User: What is the target, and where is the site?

Model: It is bS18, a small ribosomal subunit protein from Alphaproteobacteria. The site is a basic, partly hydrophobic helical stretch and the C-terminal loop after it. Every structure and binding outcome here is computed, and none is measured.

User: The target sequence is: MMAAPRRPFFRRRKTCPFSGAGAPKIDYKDIKLLLRFVSERGKIVPSRITAVSAKKQRELARAIKRARFLSLLPYVLK
The starting antibody Fv is: VH: EVQLVESGGGLVQPKGSLKLSCAASGFTFSDYFMNWVRQAPGKGLEWVARIEKKAYNYVTYYADSVKDRFTISRDDSQSMLYLQMNNLKTEDTAMYYCVRGGYTYWGQGTSVTVSS VL: DIQMTQSPASLSASVGETVTITCRASGNIDGELAWFQQKQGKSPQLLVYNADYRADGVPSRFSGSGSGTQYSLKINSLQPEDFGSYYCQHDDGKSSTFGGGTKLEIK

Predicted complex (target, then binder):
């Protein structure tokens, strides 16, 4: 049995996680999903890291801001 | 039915203290950050203070005009929001509103008058 | 700190007219702007948040727009119940700032 090479703890995606069949919908009420795209300081993670398309990045940013205003998501996580 | 009912307003002399209360009902109080917003007679709205929910460690924020004089607090078990107001000034005279996070529900307000 | 400059301070209009109220921020607020209506003797009510999201139950004749530092609230086909005061608000999570208000009077 051969051990697989260890991959970096984190890695950038190559394709938009919100495009294609079976992709999750961007929903301002889905706090667990939104938290994956917010840094510990509360900033929206850049699309170059997440591979989110330009269109989906705008949709994601609006959903995050909406959740913050509505008291569903904090502005700062730490 | 969501309700926010403020109480504890009244007449007080300068440098005095007053504690406002807000009784919340009709929703899960602990799920929301809460605000106090005030309005001086004939004037516009002024945000006063915010307290976060338990999930975010009850972090508090204050307007500069009230910092170090006012303390916002909450009791989630009783669904109550509070505003302790110390060292009151005539400029603090206003209607004080209890406001749920998201700003969709406001109480009817409680009146505070600071006068010699 | 971000300051909000709201205009006009007052305006008069007839039922059925379209009116626009504007709010200018002292710096970029990236759409983090809300609009409130306050009828005389009543608590404020949220109309629009995040620049262009209409709050639940708000009639479609109310619409918000804008970006950067410049924002507007438009009221189409003004109704008698629309008179009162209107406030814009910027909220960054740590603090909140209201504009000075616009008093809308029906002719």
């Amino acid at each position: 049995m051969m051990a697989a090479p260890r991959r970096p703890f984190f890695r950038r995606r190559k394709t938009c996680p919100f495009s294609g069949a079976g992709a999750p919908k961007i929903d301002y009420k889905d706090i667990k999903l939104l938290l994956r795209f917010v840094s510990e300081r509360g900033k929206i993670v850049p699309s170059r890291i997440t591979a989110v398309s330009a269109k989906k990045q705008r949709e994601l940013a609006r959903a995050i801001k909406r959740a913050r205003f509505l008291s569903l998501l904090p502005y700062v996580l730490k | 039915e969501v309700q926010l009912v403020e109480s504890g307003g009244g007449l007080v002399q300068p440098k005095g203290s007053l504690k406002l209360s807000c009784a919340a009902s009709g929703f899960t109080f602990s799920d929301y950050f809460m605000n106090w917003v005030r309005q001086a007679p004939g004037k516009g709205l002024e945000w006063v203070a915010r307290i976060e929910k338990k999930a975010y460690n009850y972090v508090t924020y204050y307007a500069d005009s009230v910092k170090d004089r006012f303390t916002i607090s909450r009791d989630d078990s009783q669904s109550m929001l509070y505003l302790q107001m110390n060292n009151l000034k005539t400029e603090d005279t206003a209607m004080y509103y209890c406001v749920r996070g998201g700003y969709t529900y406001w109480g009817q307000g409680t009146s505070v008058t600071v006068s010699s | 700190d971000i300051q909000m400059t709201q205009s006009p301070a007052s305006l008069s209009a007839s039922v059925g007219e379209t009116v626009t109220i504007t709010c200018r921020a002292s710096g970029n607020i990236d759409g983090e702007l809300a609009w409130f209506q306050q009828k005389q003797g009543k608590s404020p009510q949220l109309l629009v948040y995040n620049a262009d999201y209409r709050a639940d139950g708000v009639p479609s004749r109310f619409s918000g727009s804008g970006s950067g530092t410049q924002y507007s609230l438009k009221i189409n086909s003004l109704q008698p119940e629309d008179f009162g005061s209107y406030y814009c608000q910027h909220d960054d999570g740590k603090s909140s700032t209201f504009g000075g208000g616009t008093k809308l009077e029906i002719k």

Numbering is sequential along the target, heavy chain (HC) and light chain (LC). What's the likely effect of HC G101Q with LC K94D?

Model: G101 in CDR-H3 grazes target F69 and S71, and K94 in CDR-L3 grazes target V76. A large loss is likely, with no reliable pose. Glutamine may crowd the space glycine leaves, but either edit could be responsible.

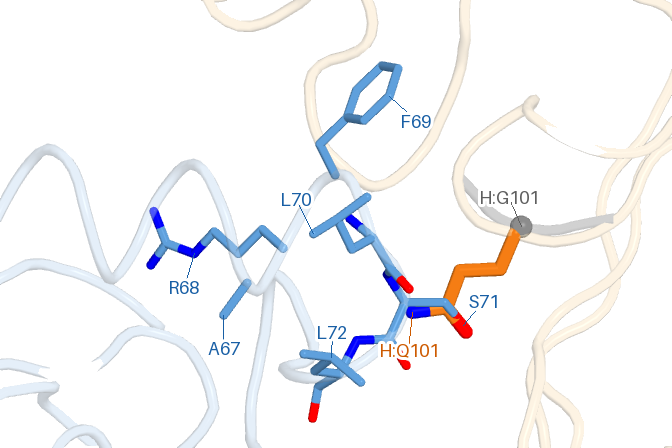
HC G101Q overlaid on the earlier pose near target F69 and S71, with the old side chain gray, the new orange and the target blue. The close-ups each come from a single predicted structure, whose polar contacts are dashed; the text counts only contacts that most of the models share.

User: Imagine HC F33T with LC Y53Q. How does affinity compare?

Model: F33 in CDR-H1 packs against target S71 and makes a backbone hydrogen bond with it. Y53 in CDR-L2 hydrogen-bonds to target R62 and lies against R62 and R66. Predicted affinity is far lower, and the placement is uncertain. Losing two rings probably removes too much packing surface.

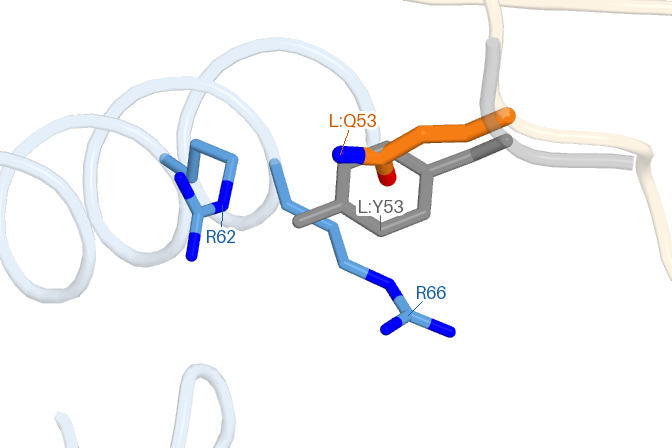
LC Y53Q beside target R62 and R66.

User: Does HC Y32I with LC G93D improve binding?

Model: Y32 in CDR-H1 rests on target S71, and G93 in CDR-L3 brushes target Y75. No, predicted binding is much worse. Without a trustworthy pose, the cause is unclear.

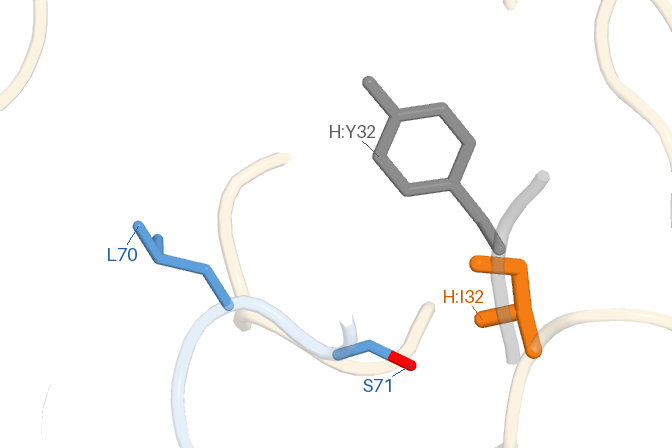
HC Y32I beside target L70 and S71.

User: What should I expect from HC Y32F with HC Y103Q?

Model: Y32 leans on target S71, and Y103 in CDR-H3 on target F69. Likely no real change, so the starting design remains the incumbent, the best so far. F32 only skims S71, while Q103 meets target L70. LC A34 loses F69, but HC Y56 gains a hydrogen bond to target L72's backbone. These changes may offset each other.

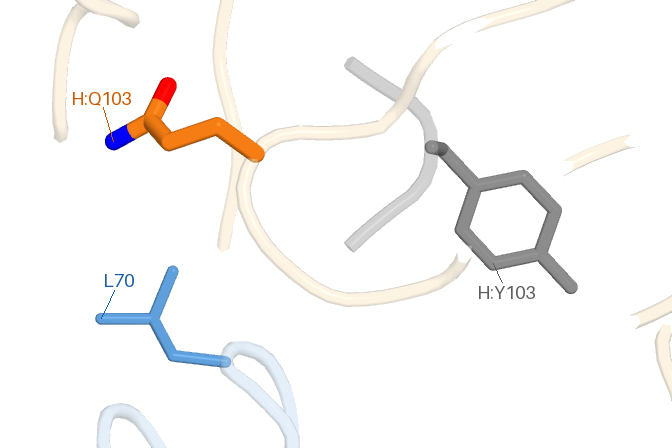
HC Y103Q near target L70, with the old binder overlaid on the new pose.

User: How would HC F33Y alone compare?

Model: F33 has packing and a backbone hydrogen bond with target S71. Predicted affinity is higher, and this becomes the incumbent. Y33 keeps both contacts and hydrogen-bonds to target F69's backbone, while HC D31 gains a backbone bond with S71. The added hydroxyl probably supplies a polar anchor without sacrificing the ring.

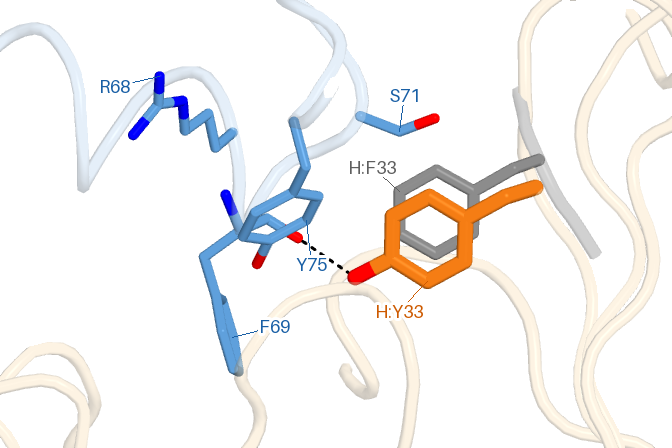
HC F33Y among target R68, F69, S71 and Y75.

User: Does HC Y32Q with LC G93F help?

Model: Y32 packs against target S71, and G93 has only a glancing contact with target Y75. No, modelled binding worsens. F93 packs against Y75, but Q32 hardly reaches target L70 and S71. The new ring contact may not repay the lost one, or may itself fit awkwardly.

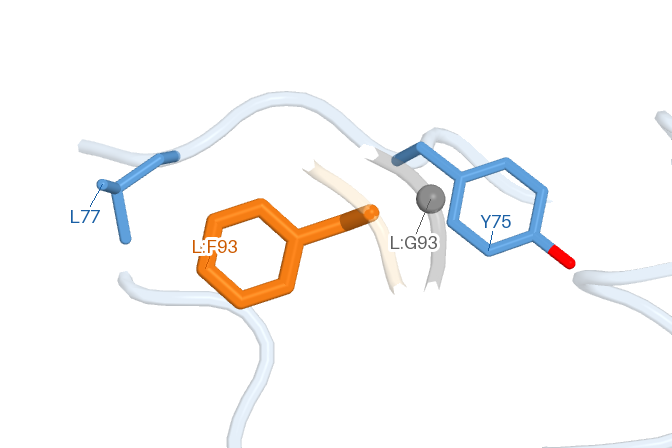
LC G93F near target Y75 and L77.

User: What's the likely effect of LC Y49A?

Model: This framework tyrosine hydrogen-bonds to target R66 and lies against R66, F69 and L70. A large loss is predicted, with no dependable pose. Alanine presumably leaves a gap where one side chain served both the basic and hydrophobic parts of the helix.

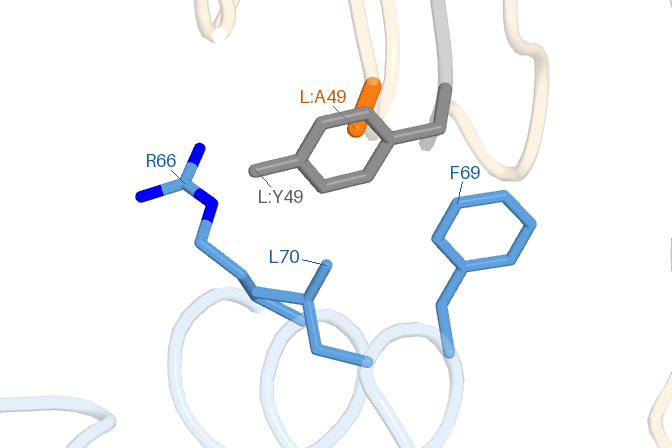
LC Y49A facing target R66, F69 and L70.

User: Picture the incumbent with HC Y103S and LC G31Y. How does it compare?

Model: Y103 touches target F69, while G31 in CDR-L1 has no consistent contact. Expected affinity is higher, and both edits carry forward. S103 makes no lasting contact, but Y31 packs against target R62. HC Y33 gains packing with target Y75, and LC N50 a backbone hydrogen bond with R62. LC A34 loses F69, and LC Y53 loses its R62 hydrogen bond. A ring suits arginine's flat, charged end, which may explain the gain, though neither edit is isolated.

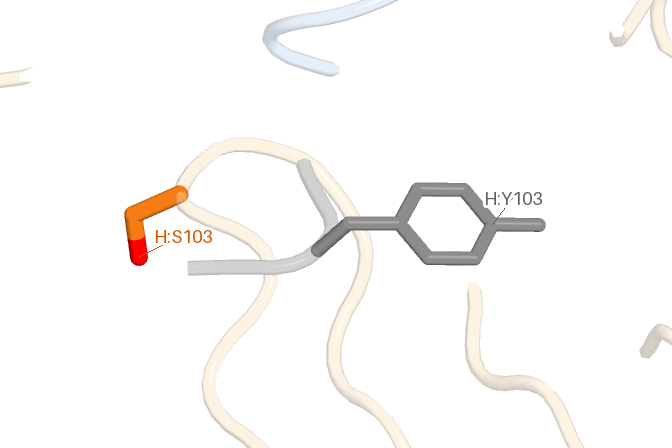
HC Y103S with the old binder overlaid on the new pose and no target residue near enough to draw.

User: Does LC Y53F improve binding?

Model: Y53 now lies against target R66. No, the prediction is roughly neutral, and the incumbent stays. F53 packs against target R62 and R66, suggesting the hydroxyl is dispensable here.

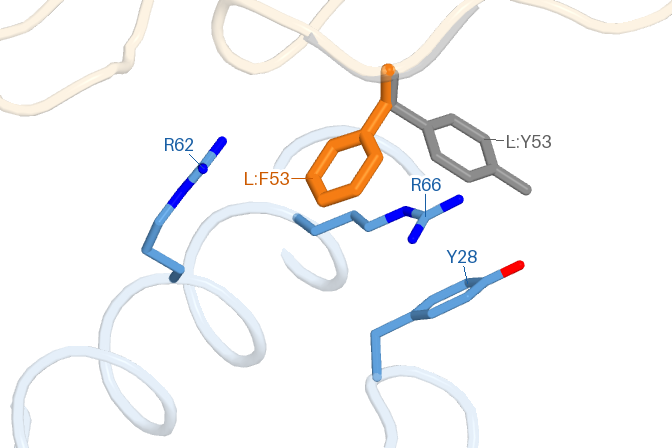
LC Y53F near target Y28, R62 and R66.

User: What might LC Y49R with LC D92G do?

Model: Y49 covers target F69 and L70, and D92 in CDR-L3 skims target Y75. Likely a large loss, with no credible pose. Arginine plausibly suits neither that hydrophobic patch nor its basic surroundings, although D92G may contribute.

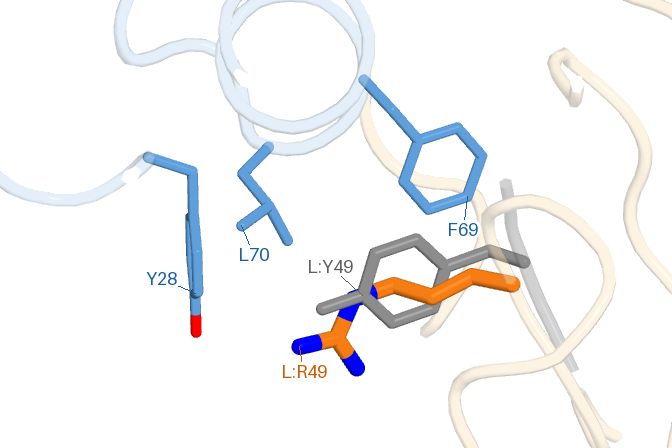
LC Y49R overlaid on the earlier pose near target Y28, F69 and L70.

User: Suppose we take LC D30S with LC E32D. How does affinity compare?

Model: In CDR-L1, D30 forms a salt bridge with target K65, and E32 packs against it. Predicted affinity is lower. S30 makes a backbone hydrogen bond with K65, while D32 packs there and takes over the salt bridge. One acid fewer beside a basic helix may be the cost.

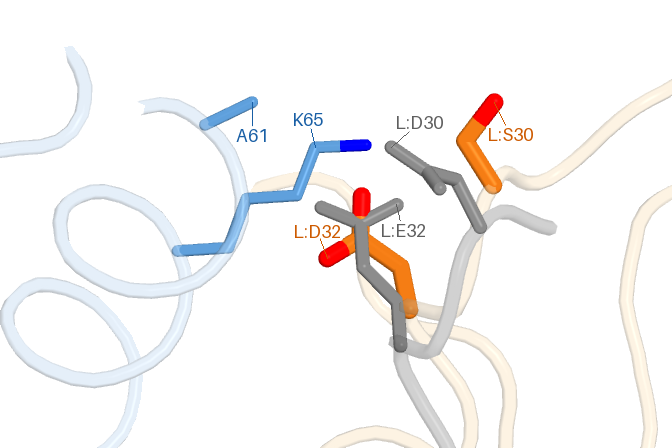
LC D30S and E32D near target A61 and K65.

User: Does LC D92I with LC K94Y improve binding?

Model: D92 grazes target Y75, and K94 grazes target K78. Yes, predicted binding improves, making this the incumbent. I92 still only brushes Y75, but Y94 packs against K78, and LC A34 regains target F69. Replacing a like charge with a ring plausibly helps, though the edits aren't separated.

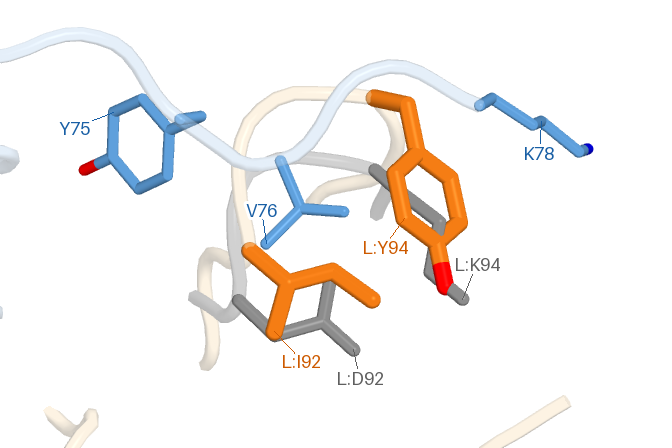
LC D92I and K94Y near target Y75, V76 and K78.

User: What's the likely effect of HC Y32W with HC Y33H?

Model: Y32 now just skims target L70 and S71. Y33 packs against target F69, S71 and Y75 and hydrogen-bonds with the first two. A loss is likely. W32 packs against L70 and S71, and HC T104 reaches F69, but H33 retains only the S71 contacts. HC D31 loses its S71 bond, and LC Y49 loses L70. Histidine may be too short to replace tyrosine.

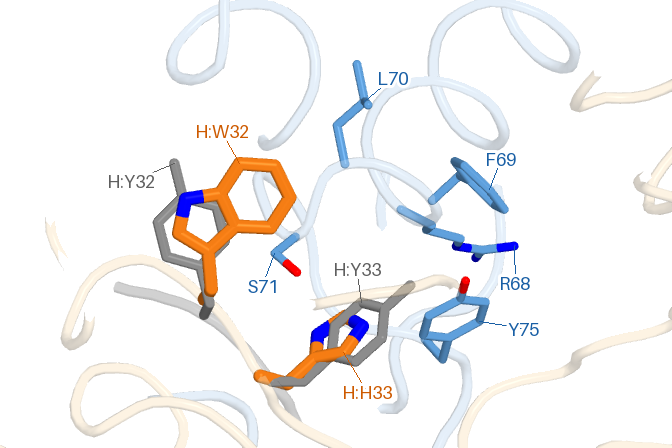
HC Y32W and Y33H near target F69, L70, S71 and Y75.

User: Imagine only LC G93D. How does that compare?

Model: G93 lightly touches target Y75. Computed affinity is lower. D93 brushes Y75 and target V76, and LC D91 gains a hydrogen bond to Y75, so the contacts don't explain the loss. The loop may need glycine's backbone freedom.

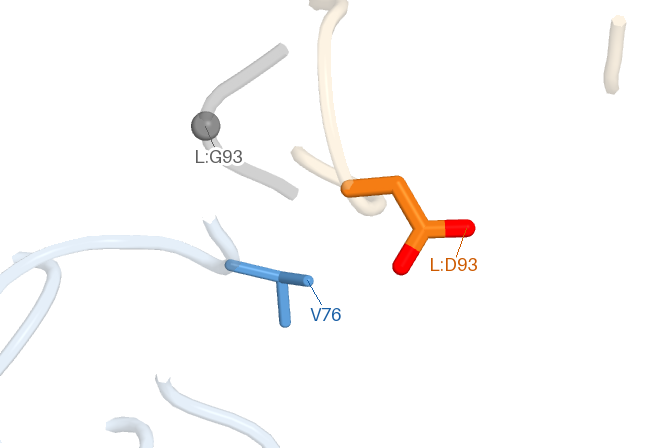
LC G93D near target V76, with the old binder overlaid on the new pose.

User: Does LC E32R with LC G93V help?

Model: E32 lies against target K65, and G93 skims target Y75. No, predicted binding is far worse, and the pose is unresolved. Arginine may repel K65, and valine may constrain the loop.

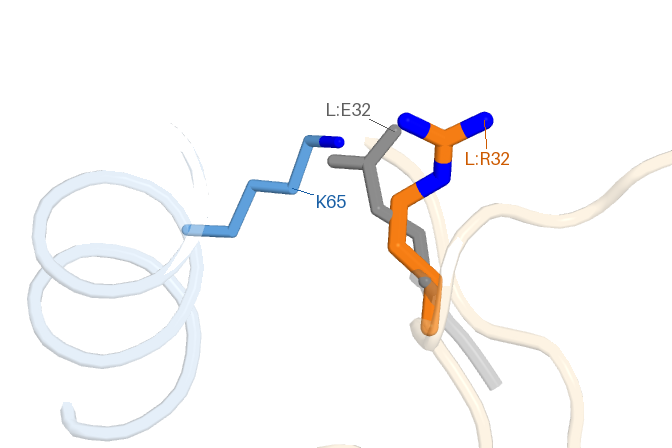
LC E32R beside target K65.

User: What should I expect from LC Y53F with LC I92D?

Model: Y53 rests on target R62 and R66, and I92 grazes target Y75. Likely a loss. Both replacements keep those contacts, and LC Y94 gains a hydrogen bond to target V76's backbone. However, HC Y33 loses its bond with target S71, and LC A34 loses target F69. Y53F was neutral in an earlier incumbent, so I92D is the likelier cause.

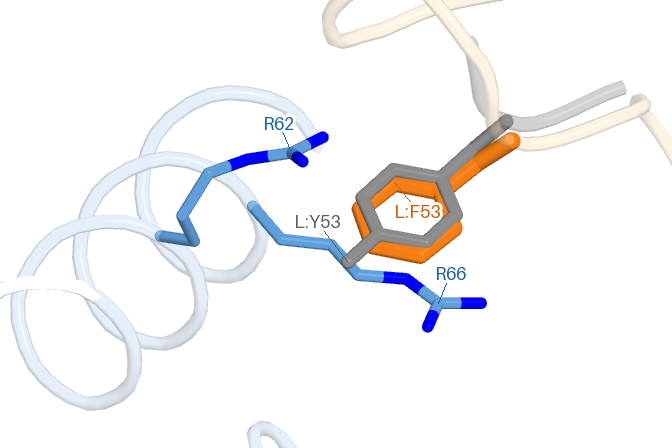
LC Y53F beside target R62 and R66.

User: How would HC K54V with LC G93I compare?

Model: K54 in CDR-H2 has no consistent contact, and G93 brushes target Y75. Predicted affinity is far lower. V54 also makes no lasting contact, while I93 meets target R68 in a shifted pose. HC Y32 and K53 gain contacts with the target loop, but HC Y33 loses Y75, and LC A34 and L46 lose target F69. Bulk at 93 may displace the target, though K54V could contribute.

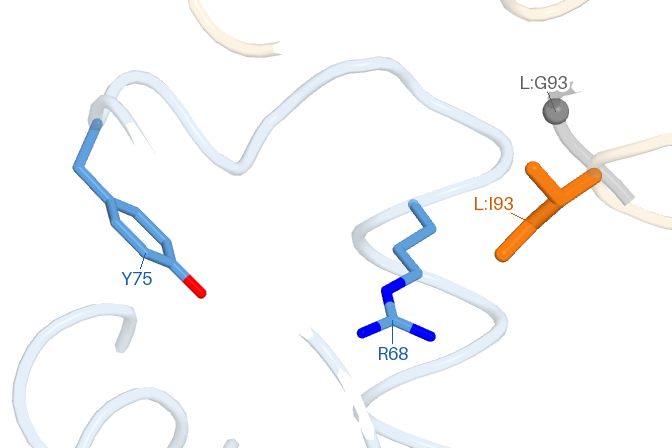
LC G93I near target R68 and Y75.

User: Which design is best overall?

Model: The one carrying HC F33Y and Y103S with LC G31Y, D92I and K94Y. It is predicted to bind far better than the start, with a confidently modelled interface.

Its sequence is: VH: EVQLVESGGGLVQPKGSLKLSCAASGFTFSDYYMNWVRQAPGKGLEWVARIEKKAYNYVTYYADSVKDRFTISRDDSQSMLYLQMNNLKTEDTAMYYCVRGGSTYWGQGTSVTVSS VL: DIQMTQSPASLSASVGETVTITCRASGNIDYELAWFQQKQGKSPQLLVYNADYRADGVPSRFSGSGSGTQYSLKINSLQPEDFGSYYCQHDIGYSSTFGGGTKLEIK

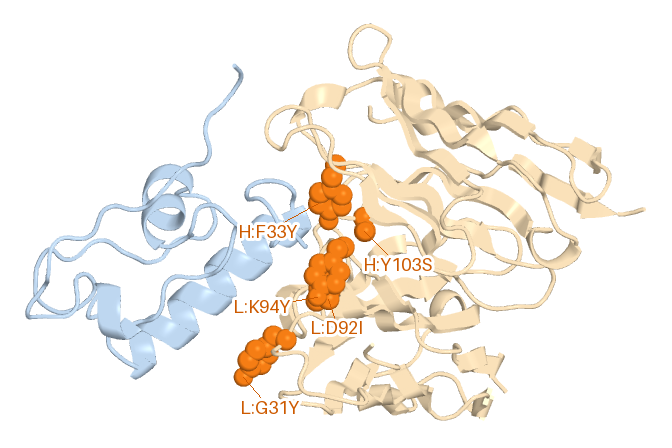
The final complex, with the target pale blue, the binder pale orange and side chains that differ from the start as orange spheres.

User: What does this target want from a binder?

Model: The predictions favor enclosing target F69 with LC A34, L46 and especially Y49, while HC Y33 and G102 hydrogen-bond to its backbone. HC D31, Y33 and K53 hold target S71, and HC Y56 covers target L73 and P74.

For the target's basic residues, they favor acids and rings: LC D30 and E32 at K65, LC D52 and Y31 at R62, tyrosine or phenylalanine at LC 53 against R62 and R66, and LC Y94 at K78. Isoleucine appears preferable to aspartate at LC 92, and HC 103 needs no ring.

They argue against shrinking LC Y49 or replacing LC G93, since every design without that glycine fares worse. On evidence from paired edits only, they also disfavor arginine at LC 32 or 49, smaller residues at HC 33, and glutamine at HC 101.